# Reading an antibody interface on ApaG

Target, protein ApaG: MQKTSIPDFQITAKVVYVPSESRPDEGYHFFAYKITITNTGSTPAQLMSRHWVITDALGKKEEVRGPGVVGLQPKIQPGQTFEYDSACPLTTSTGSMVGRYFFVGESGESFSVEVPEFYLIAPLALH

Starting antibody Fv, heavy (HC) and light (LC) chains each numbered sequentially: VH: QVQLVQSGAEVKKPGASVKVSCKASGYTNTSPLSHWVRQAPGQGLEWMGYISTLTGTTKYNEKFKGKATMTSDTSASTAYMELSSLRSDDTAVYYCARPRAQSNVFLYWGQGTTVTVSS VL: DIVMTQSPSTLSASVGDRVTITCKASQSIDIYLAWYQQKPGKAPKLLISDASSLQSGVPSRFSGSGSGTEFTLTISSLQPDDFATYFCQQYTIVPWTFGQGTKLEIK

Computed backbone of the complex, before any changes:
């Protein structure tokens, strides 16, 4: 019997500040972000759940856990990319997100993939 | 507080179409996904799909593909749903609903739009 | 699609009673279940998320429990304002699906 393949994923995040949904003079800053998840491994895996840690400029943390992403639990084939958009409001003009996606592999094994910390920075803070 | 305000009741004949709107105001902690849920008279709730009011990305319940078309006007914070080729069994109250940001549960609901299809 | 089955379909009870409504999923949904209250002519109101997390502003007499495939909503001491229809809903995977509803009537 041979060993199972080790899953390998690449995850990136792109952030955009959304002025039309923000009220900076009231301490409300709305960020949209696009997540790109690419299976660079050799076996498929299904994304089951997510965990986010959101940190504002004062160091206050909020944790978010939930099933899948945008109502989906995609099965991502080798070489396949899955993308989705979401949003994160903050009460400070800057902050960050760091997270983890939880997967189930082809053999039923559970594993997780870290999303490197990415930053939420409002350009309107310069006004 | 977020408020979701929907367009008024509609009475239509079979074969016509109708476009329902849902305007979000209050600019607070909501998901960009505007969901639509229908409720036929005396019946339960059915999820129809969502549209992102930021990107226009849609996801439909397969049951309503071809019946419902969702669009949005991001500058007006308004989501729309058009129902085509109306039949009597499309008679229902149609709700828009939005979760809190990062959430999947419907915290915010519009008042509902009654669509009546009769000859 | 994940089928959500509520029981009972109708429940008659008196003010002060403890009532329990059950929701069963056709496959595991972990804890990703919400409960809504709906009164005639009105939109649904969120009561509970994640099976047991009480929404802010909802009276503490409401509680939820369960995981996997079986869930309950409990009202510990029924009040006049509680006569309504109750729906469970799974949000694990689309299409998101609701139970058929439980109508709670005064008796």
């Amino acid at each position: 019997m041979q060993k199972t393949s080790i899953p390998d994923f690449q995850i990136t995040a792109k952030v955009v500040y959304v002025p039309s949904e923000s009220r900076p003079d009231e301490g409300y800053h709305f960020f949209a972000y696009k997540i790109t998840i690419t299976n660079t491994g050799s076996t498929p895996a299904q994304l089951m759940s997510r965990h986010w840690v959101i940190t504002d400029a004062l160091g206050k943390k909020e944790e978010v856990r939930g099933p899948g992403v945008v109502g989906l639990q995609p099965k991502i084939q080798p070489g396949q990319t899955f993308e989705y958009d979401s949003a994160c409001p903050l009460t400070t003009s800057t902050g960050s997100m760091v997270g983890r996606y939880f997967f189930v592999g082809e053999s039923g094994e559970s594993f997780s993939v870290e999303v490197p910390e990415f930053y939420l920075i409002a350009p309107l803070a310069l006004h | 507080q977020v408020q979701l305000v929907q367009s008024g009741a509609e009475v239509k004949k079979p074969g016509a179409s109708v476009k329902v709107s849902c305007k979000a105001s209050g600019y607070t902690n909501t998901s960009p996904l505007s969901h639509w849920v229908r409720q036929a008279p005396g019946q339960g709730l059915e999820w129809m799909g969502y549209i992102s009011t930021l990107t226009g990305t849609t996801k439909y319940n397969e049951k309503f593909k071809g019946k419902a078309t969702m669009t949005s006007d991001t500058s007006a914070s308004t989501a729309y749903m058009e129902l085509s080729s109306l039949r009597s069994d499309d008679t229902a109250v149609y709700y828009c609903a939005r979760p809190r940001a990062q959430s999947n549960v419907f915290l915010y609901w519009g008042q509902g739009t009654t669509v009546t299809v009769s000859s | 699609d994940i089928v959500m089955t509520q029981s009972p379909s109708t429940l008659s009870a008196s003010v002060g009673d403890r009532v329990t409504i059950t929701c069963k999923a056709s496959q595991s949904i972990d804890i990703y279940l919400a409960w809504y209250q709906q009164k005639p002519g009105k939109a649904p109101k969120l009561l509970i998320s994640d099976a047991s997390s009480l929404q802010s502003g909802v009276p503490s007499r409401f509680s939820g429990s369960g995981s996997g495939t079986e869930f309950t909503l409990t009202i510990s001491s029924l009040q006049p304002d509680d006569f309504a229809t109750y729906f469970c809903q799974q949000y694990t995977i689309v299409p998101w699906t609701f139970g058929q509803g439980t109508k709670l009537e005064i008796k």

All structures and outcomes here are computed predictions, untested by experiment.

## Round 1

Problem: HC Q102 hydrogen-bonds to target Y33, R50 and A87 and touches V64; LC T92 grazes the target. What's HC Q102M with LC T92I likely to do to binding?

Solution: Likely enhance it, and this becomes the template for further changes. HC M102 keeps its backbone bond to target R50 and trades the others for packing against W52, I54 and C88. LC I92 meets target P67 and Q73. Either nonpolar gain could be responsible.

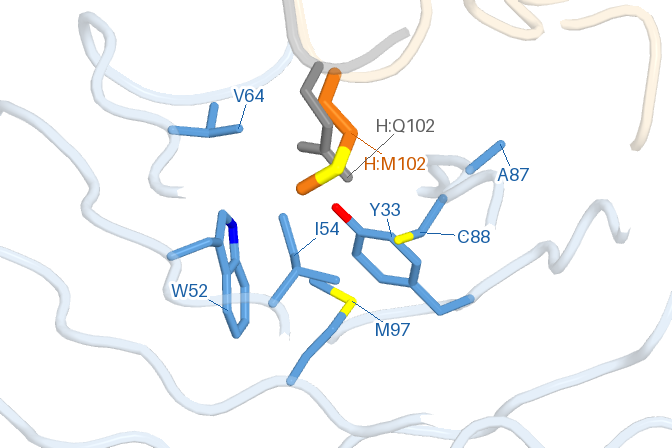
HC Q102M near target W52, I54 and V64, with the old side chain gray, the new orange and target residues blue. Here and below, any dashes link polar atoms that lie close in one sampled model; the text goes by what most predictions agree on, which may be fewer bonds.

## Round 2

Problem: LC I93 rests on target Q73, LC W96 on target G71. Would LC I93V/W96Y bind any differently from the template?

Solution: Yes, far more strongly in the prediction, and both changes carry forward. Both positions keep their partners, while HC N104 gains target P67. Smaller side chains may let the loops settle closer.

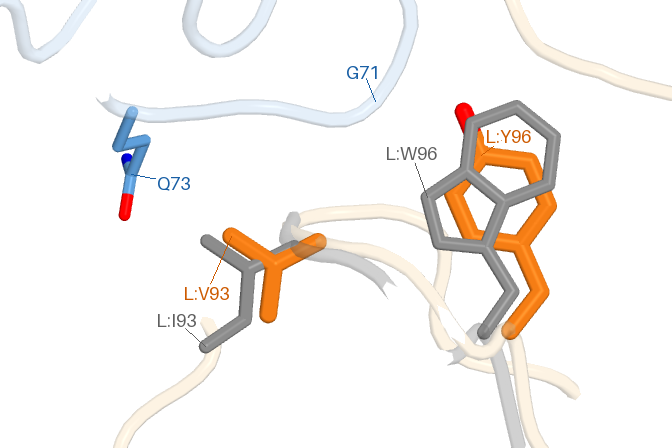
LC I93V/W96Y beside target G71 and Q73.

## Round 3

Problem: HC N104 hydrogen-bonds to target R50 and touches P67; LC V94 pairs backbones with target G71. Following HC N104D and LC V94Q, how does binding compare?

Solution: It is predicted to be worse. HC D104 forms a salt bridge with target R50. LC Q94 bonds to the backbone of target V70, which HC L33 and Y50 release, perhaps displaced by the glutamine.

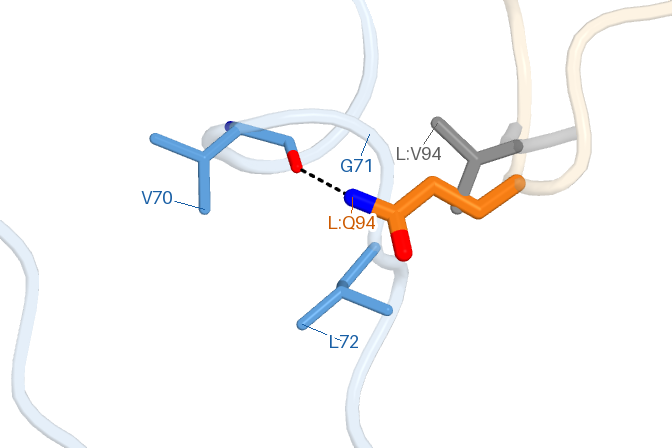
LC V94Q beside target V70, G71 and L72.

## Round 4

Problem: HC M102 occupies the pocket around target V64, LC Y32 covers target G66 and P67, and LC V93 meets target Q73. Tell me what HC M102Q with LC Y32F/V93I does to affinity.

Solution: Predicted affinity hardly moves, so the template stays. HC Q102 regains its hydrogen bonds, LC F32 packs as tyrosine does, and contact with target Q73 fades. Polar bonds may offset lost packing.

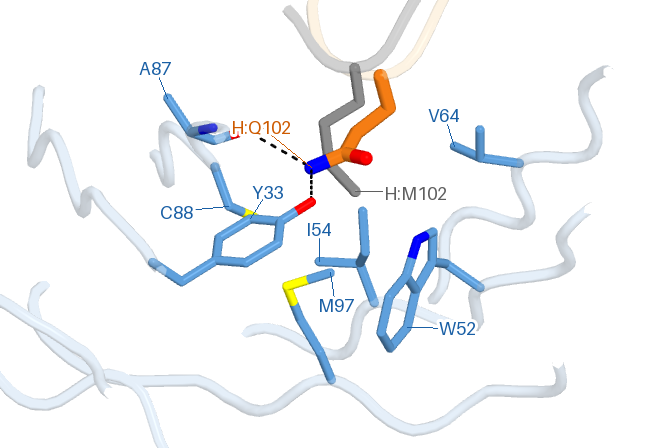
HC M102Q among target Y33, V64 and A87.

## Round 5

Problem: The HC G26 backbone bonds to target R23; LC Y96 lies against target G71. What's HC G26E with LC Y96T likely to do to binding?

Solution: Likely diminish it greatly. No reliable bound arrangement emerges, so contacts cannot explain this. Losing either glycine's flexibility or the aromatic ring could matter.

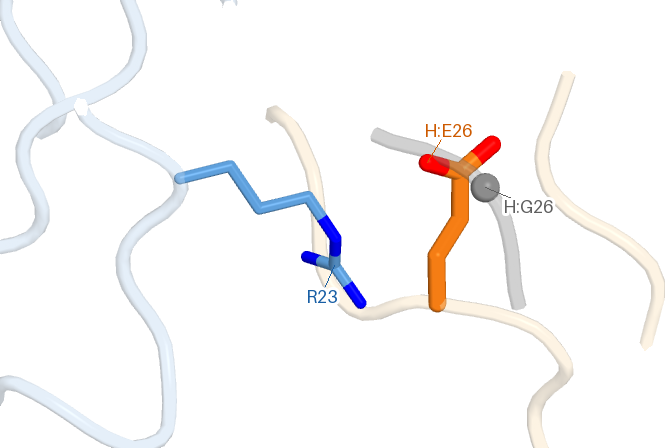
HC G26E with target R23.

## Round 6

Problem: HC G26 contacts target R23, HC N104 target R50 and P67, and LC Y32 target G66 and P67. Would HC G26E/N104V with LC Y32R bind any differently?

Solution: Yes, far more weakly by prediction, again with uncertain placement. HC G26E is a repeat suspect, but removing a polar partner and a packing ring could also suffice.

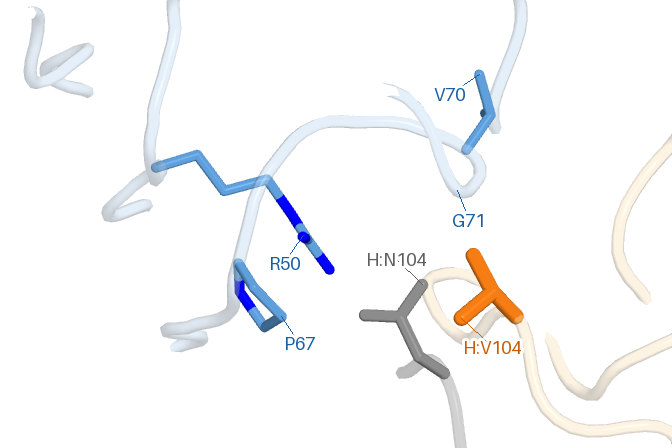
HC N104V near target R50 and P67.

## Round 7

Problem: HC T30 skims target F30; LC V93 touches target Q73. Following HC T30W and LC V93Y, how does the binder compare with the template?

Solution: Modelled binding is far worse. Tryptophan finds little contact and tyrosine merely retains target Q73, while HC N104 loses target R50 and P67. The added bulk may shift the binder.

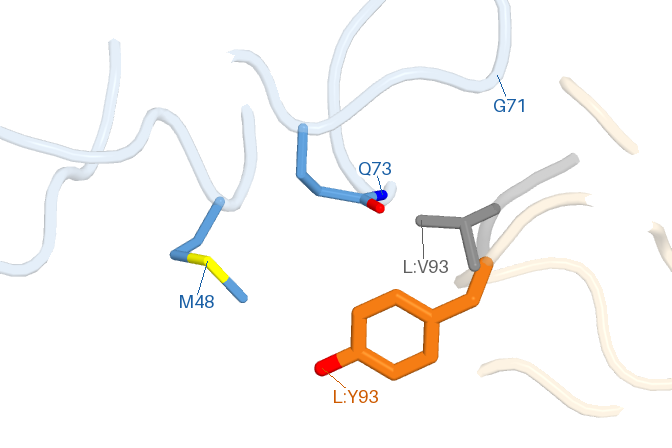
LC V93Y near target M48, G71 and Q73.

## Round 8

Problem: HC M102 fills its nonpolar pocket; LC Y32 covers target G66 and P67. Tell me what HC M102Q with LC Y32F does to affinity.

Solution: It leaves computed affinity about unchanged, and the template stands. Glutamine again bonds to target Y33 and A87, and phenylalanine preserves the ring contacts. Round 4 differs only by LC V93I, which therefore appears neutral here.

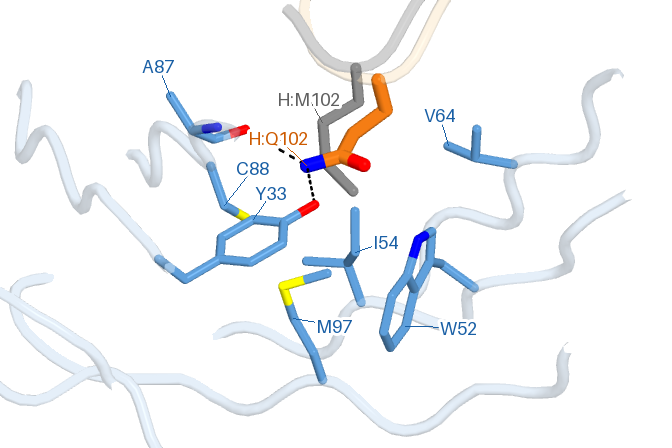
HC M102Q with target Y33, W52 and A87.

## Round 9

Problem: HC T30 brushes target F30; HC M102 reaches target W52, I54, V64 and C88. What's HC T30V/M102V likely to do to binding?

Solution: Likely diminish it. HC V30 stays peripheral, while HC V102 touches target Y33 and V64 but misses W52, I54 and C88. Valine is probably too short for this pocket.

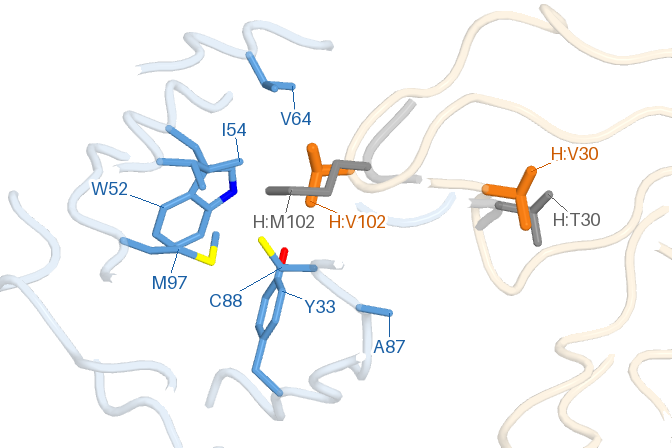
HC T30V/M102V with target Y33, I54 and V64.

## Round 10

Problem: HC T28 bonds to the backbone of target E21; LC V93 meets target Q73. Would HC T28R with LC V93Q bind any differently?

Solution: No, essentially no differently in the prediction. HC R28 pairs with target E21 and touches F30, but approaches positively charged R23. LC Q93 makes little contact. Gains and penalties may cancel.

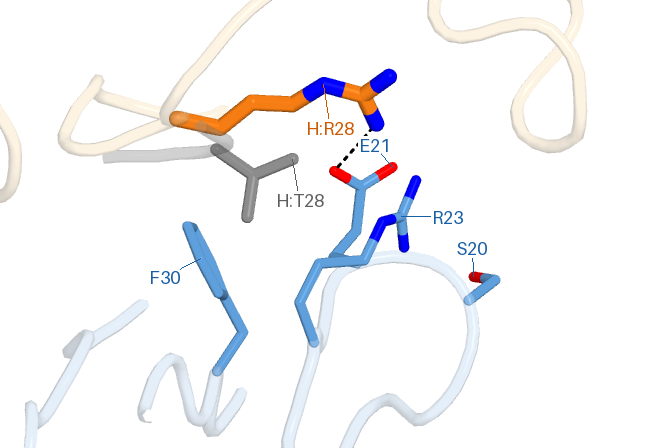
HC T28R among target E21, R23 and F30.

## Round 11

Problem: HC T28 contacts target E21, and LC V94 target G71. Following HC T28L and LC V94Q, how does binding compare?

Solution: It is predicted to be far worse. HC L28 touches target E21 without a hydrogen bond. As in round 3, LC Q94 bonds to target V70 while HC Y50 lets go, suggesting competition for that backbone.

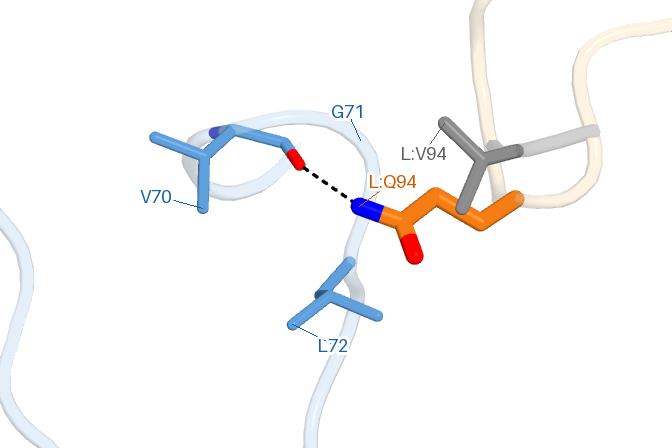
LC V94Q with target V70, G71 and L72.

## Round 12

Problem: LC I92 and V93 touch target Q73; LC V94 holds target G71. Tell me what LC I92T/V93I/V94L does to affinity.

Solution: Expected affinity stays about level. Packing on target Q73 fades, so it seems dispensable. LC L94 keeps the backbone bond to target G71, and its side chain cannot compete for hydrogen bonds.

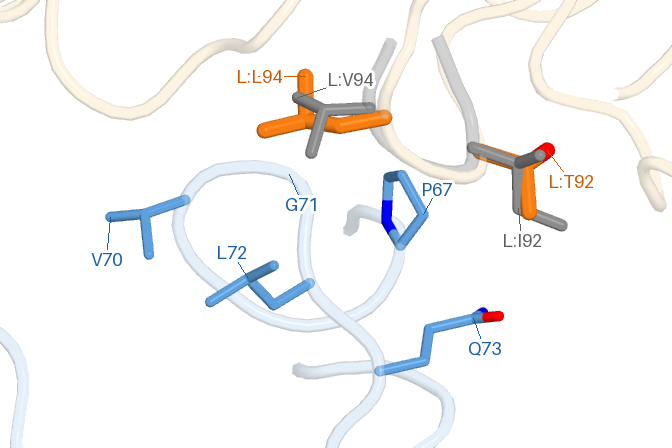
LC I92T/V94L near target P67, G71 and Q73.

## Round 13

Problem: HC L54 sits loosely by target F30 and A32; HC M102 lies in the pocket by target W52. What's HC L54W/M102W likely to do to binding?

Solution: Likely diminish it sharply. HC W54 spreads over target V18, F30, A32 and D85, and HC W102 reaches target M97, yet HC L33 and Y50 lose their packing on target V70. The large rings may prop the interface open.

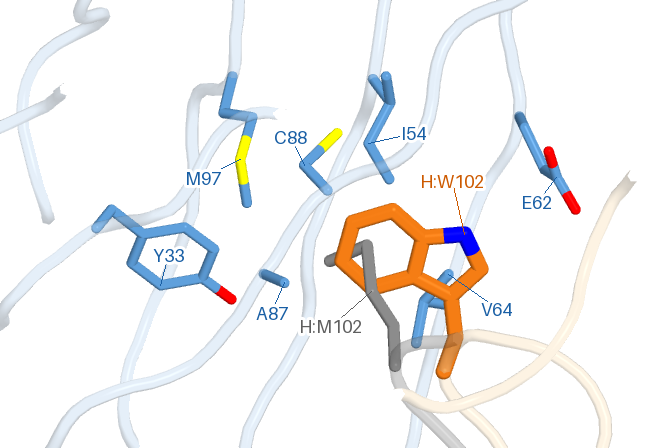
HC M102W among target I54, V64 and M97.

## Round 14

Problem: HC K59 grazes target L72; LC Y91 and V94 rest on target P67 and G71, respectively. Would HC K59W with LC Y91L/V94T bind any differently?

Solution: Yes, more weakly as modelled. LC T94 adds a bond to target G71, but HC W59 gains little and LC L91 scarcely reaches target P67. Losing that ring contact, packing on target V70 and the HC N104 bond to target R50 probably outweighs the addition.

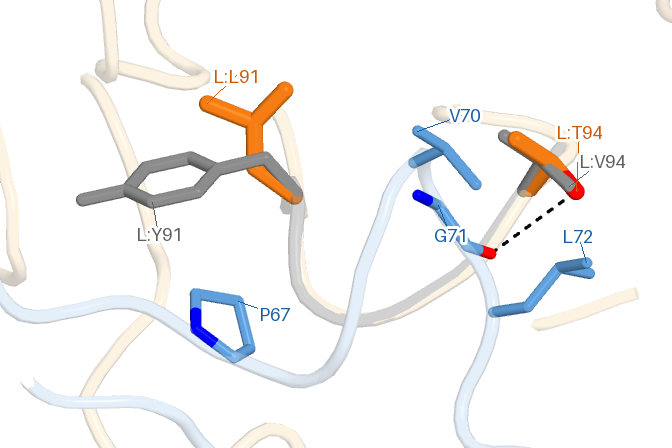
LC Y91L/V94T beside target P67, V70 and G71.

## Round 15

Problem: HC L33 touches target V70, HC M102 fills its pocket, and HC N104 bonds to target R50. Following HC L33Y/M102Q/N104D, how does binding compare?

Solution: It is predicted to be better, and this becomes the template. HC Y33 keeps target V70 and bonds to target D85, as HC S52 now does. HC Q102 regains its polar bonds. Salt bridges join HC D104 to target R50 and HC R100 to target E62. This polar network plausibly explains the gain, though no change is isolated.

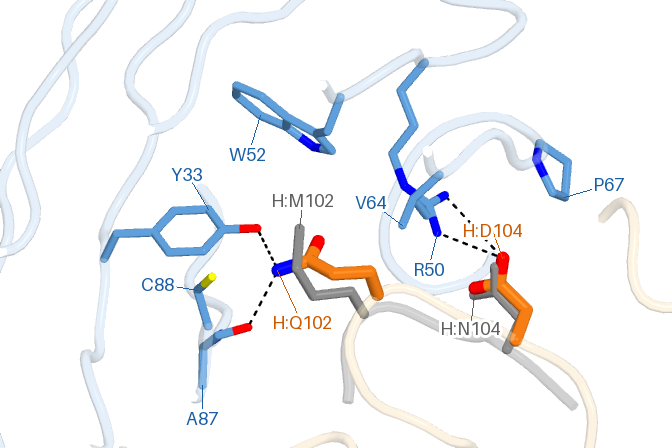
HC M102Q/N104D with target Y33, R50 and P67.

## Round 16

Problem: HC Y27 touches target E26 and Y28; HC Y50 bonds to target V70, and HC Q102 to target Y33, R50 and A87. Tell me what HC Y27F/Y50I/Q102L does to affinity.

Solution: Predicted affinity is about unchanged. HC F27 keeps target Y28, HC I50 has no lasting contact, and several bonds to target D85 vanish. HC L102 may compensate by packing against target Y33, I54 and V64. Losing the HC Y50 contacts therefore seems insufficient to explain earlier declines.

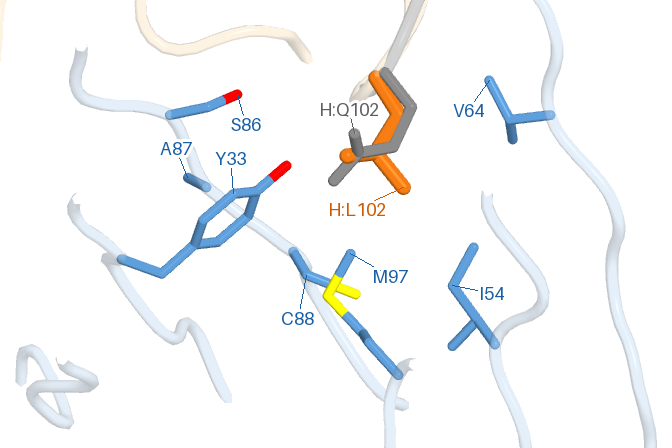
HC Q102L among target Y33, I54 and V64.

## Round 17

Problem: HC T30 skims target F30; LC I92 meets target Q73. What's HC T30I with LC I92L likely to do to binding?

Solution: Likely nothing. HC I30 remains marginal and LC L92 retains target Q73. Modest swaps seem tolerated at these edges.

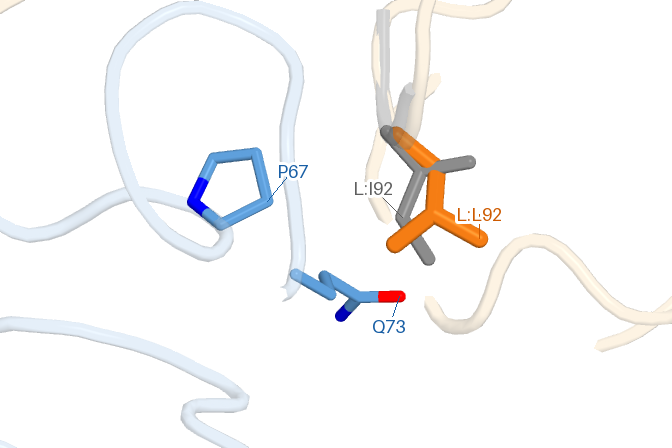
LC I92L beside target P67 and Q73.

## Round 18

Problem: HC N29 touches target P89, HC S52 bonds to target D85, and LC Y32 covers target G66 and P67. Would HC N29S/S52I with LC Y32F bind any differently?

Solution: Yes, more weakly by prediction. LC F32 keeps its contacts, but HC S29 hardly reaches target P89. Target D85 loses bonds from HC positions 33 and 52, and HC Y50 leaves target V70. Isoleucine may crowd this polar cluster.

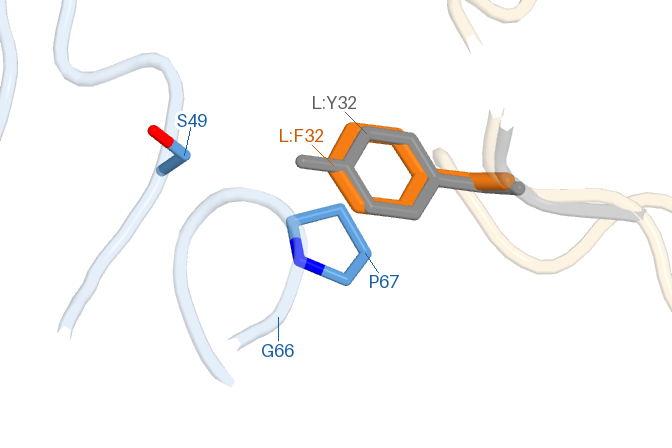
LC Y32F near target S49, G66 and P67.

## Round 19

Problem: HC T55 bonds to target D85; HC A101 rests on target P89. Following HC T55R/A101M, how does binding compare?

Solution: Computed binding is slightly worse. HC R55 forms a salt bridge with target D85 and HC M101 adds target A87, but HC R100 loses its bridge to target E62. The longer side chains may nudge their neighbours aside.

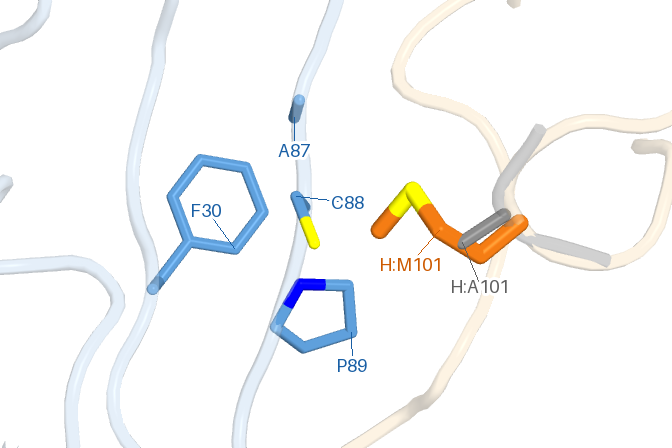
HC A101M near target F30, A87 and P89.

## What ApaG asks of a binder

The round 15 template is the best overall, predicted to bind far better than the start. It carries HC L33Y/N104D and LC T92I/I93V/W96Y.

Its sequence: VH: QVQLVQSGAEVKKPGASVKVSCKASGYTNTSPYSHWVRQAPGQGLEWMGYISTLTGTTKYNEKFKGKATMTSDTSASTAYMELSSLRSDDTAVYYCARPRAQSDVFLYWGQGTTVTVSS VL: DIVMTQSPSTLSASVGDRVTITCKASQSIDIYLAWYQQKPGKAPKLLISDASSLQSGVPSRFSGSGSGTEFTLTISSLQPDDFATYFCQQYIVVPYTFGQGTKLEIK

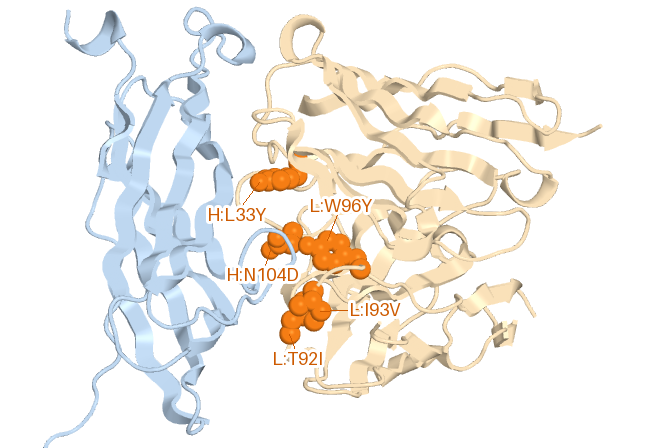
The whole final complex, with the target pale blue, the binder pale orange and side chains differing from the start as orange spheres.

The predictions favor hydrogen-bond donors around target D85, supplied by HC Y33, S52 and T55, together with complementary charges: HC D104 facing target R50 and HC R100 facing target E62. At HC 102 they favor a medium-length side chain, whether glutamine, methionine or leucine, over valine or tryptophan.

On the light chain, they favor rings at LC 32 and 91 against target P67, tyrosine at LC 96 against target G71, and valine or leucine at LC 94, whose backbone pairs with that glycine.

They argue against glutamine at LC 94, glutamate at HC 26, and large aromatics at HC 30, HC 54 or LC 93, although each appears only alongside other changes. Above all, they favor preserving the central interface, since an added contact often comes at the cost of others.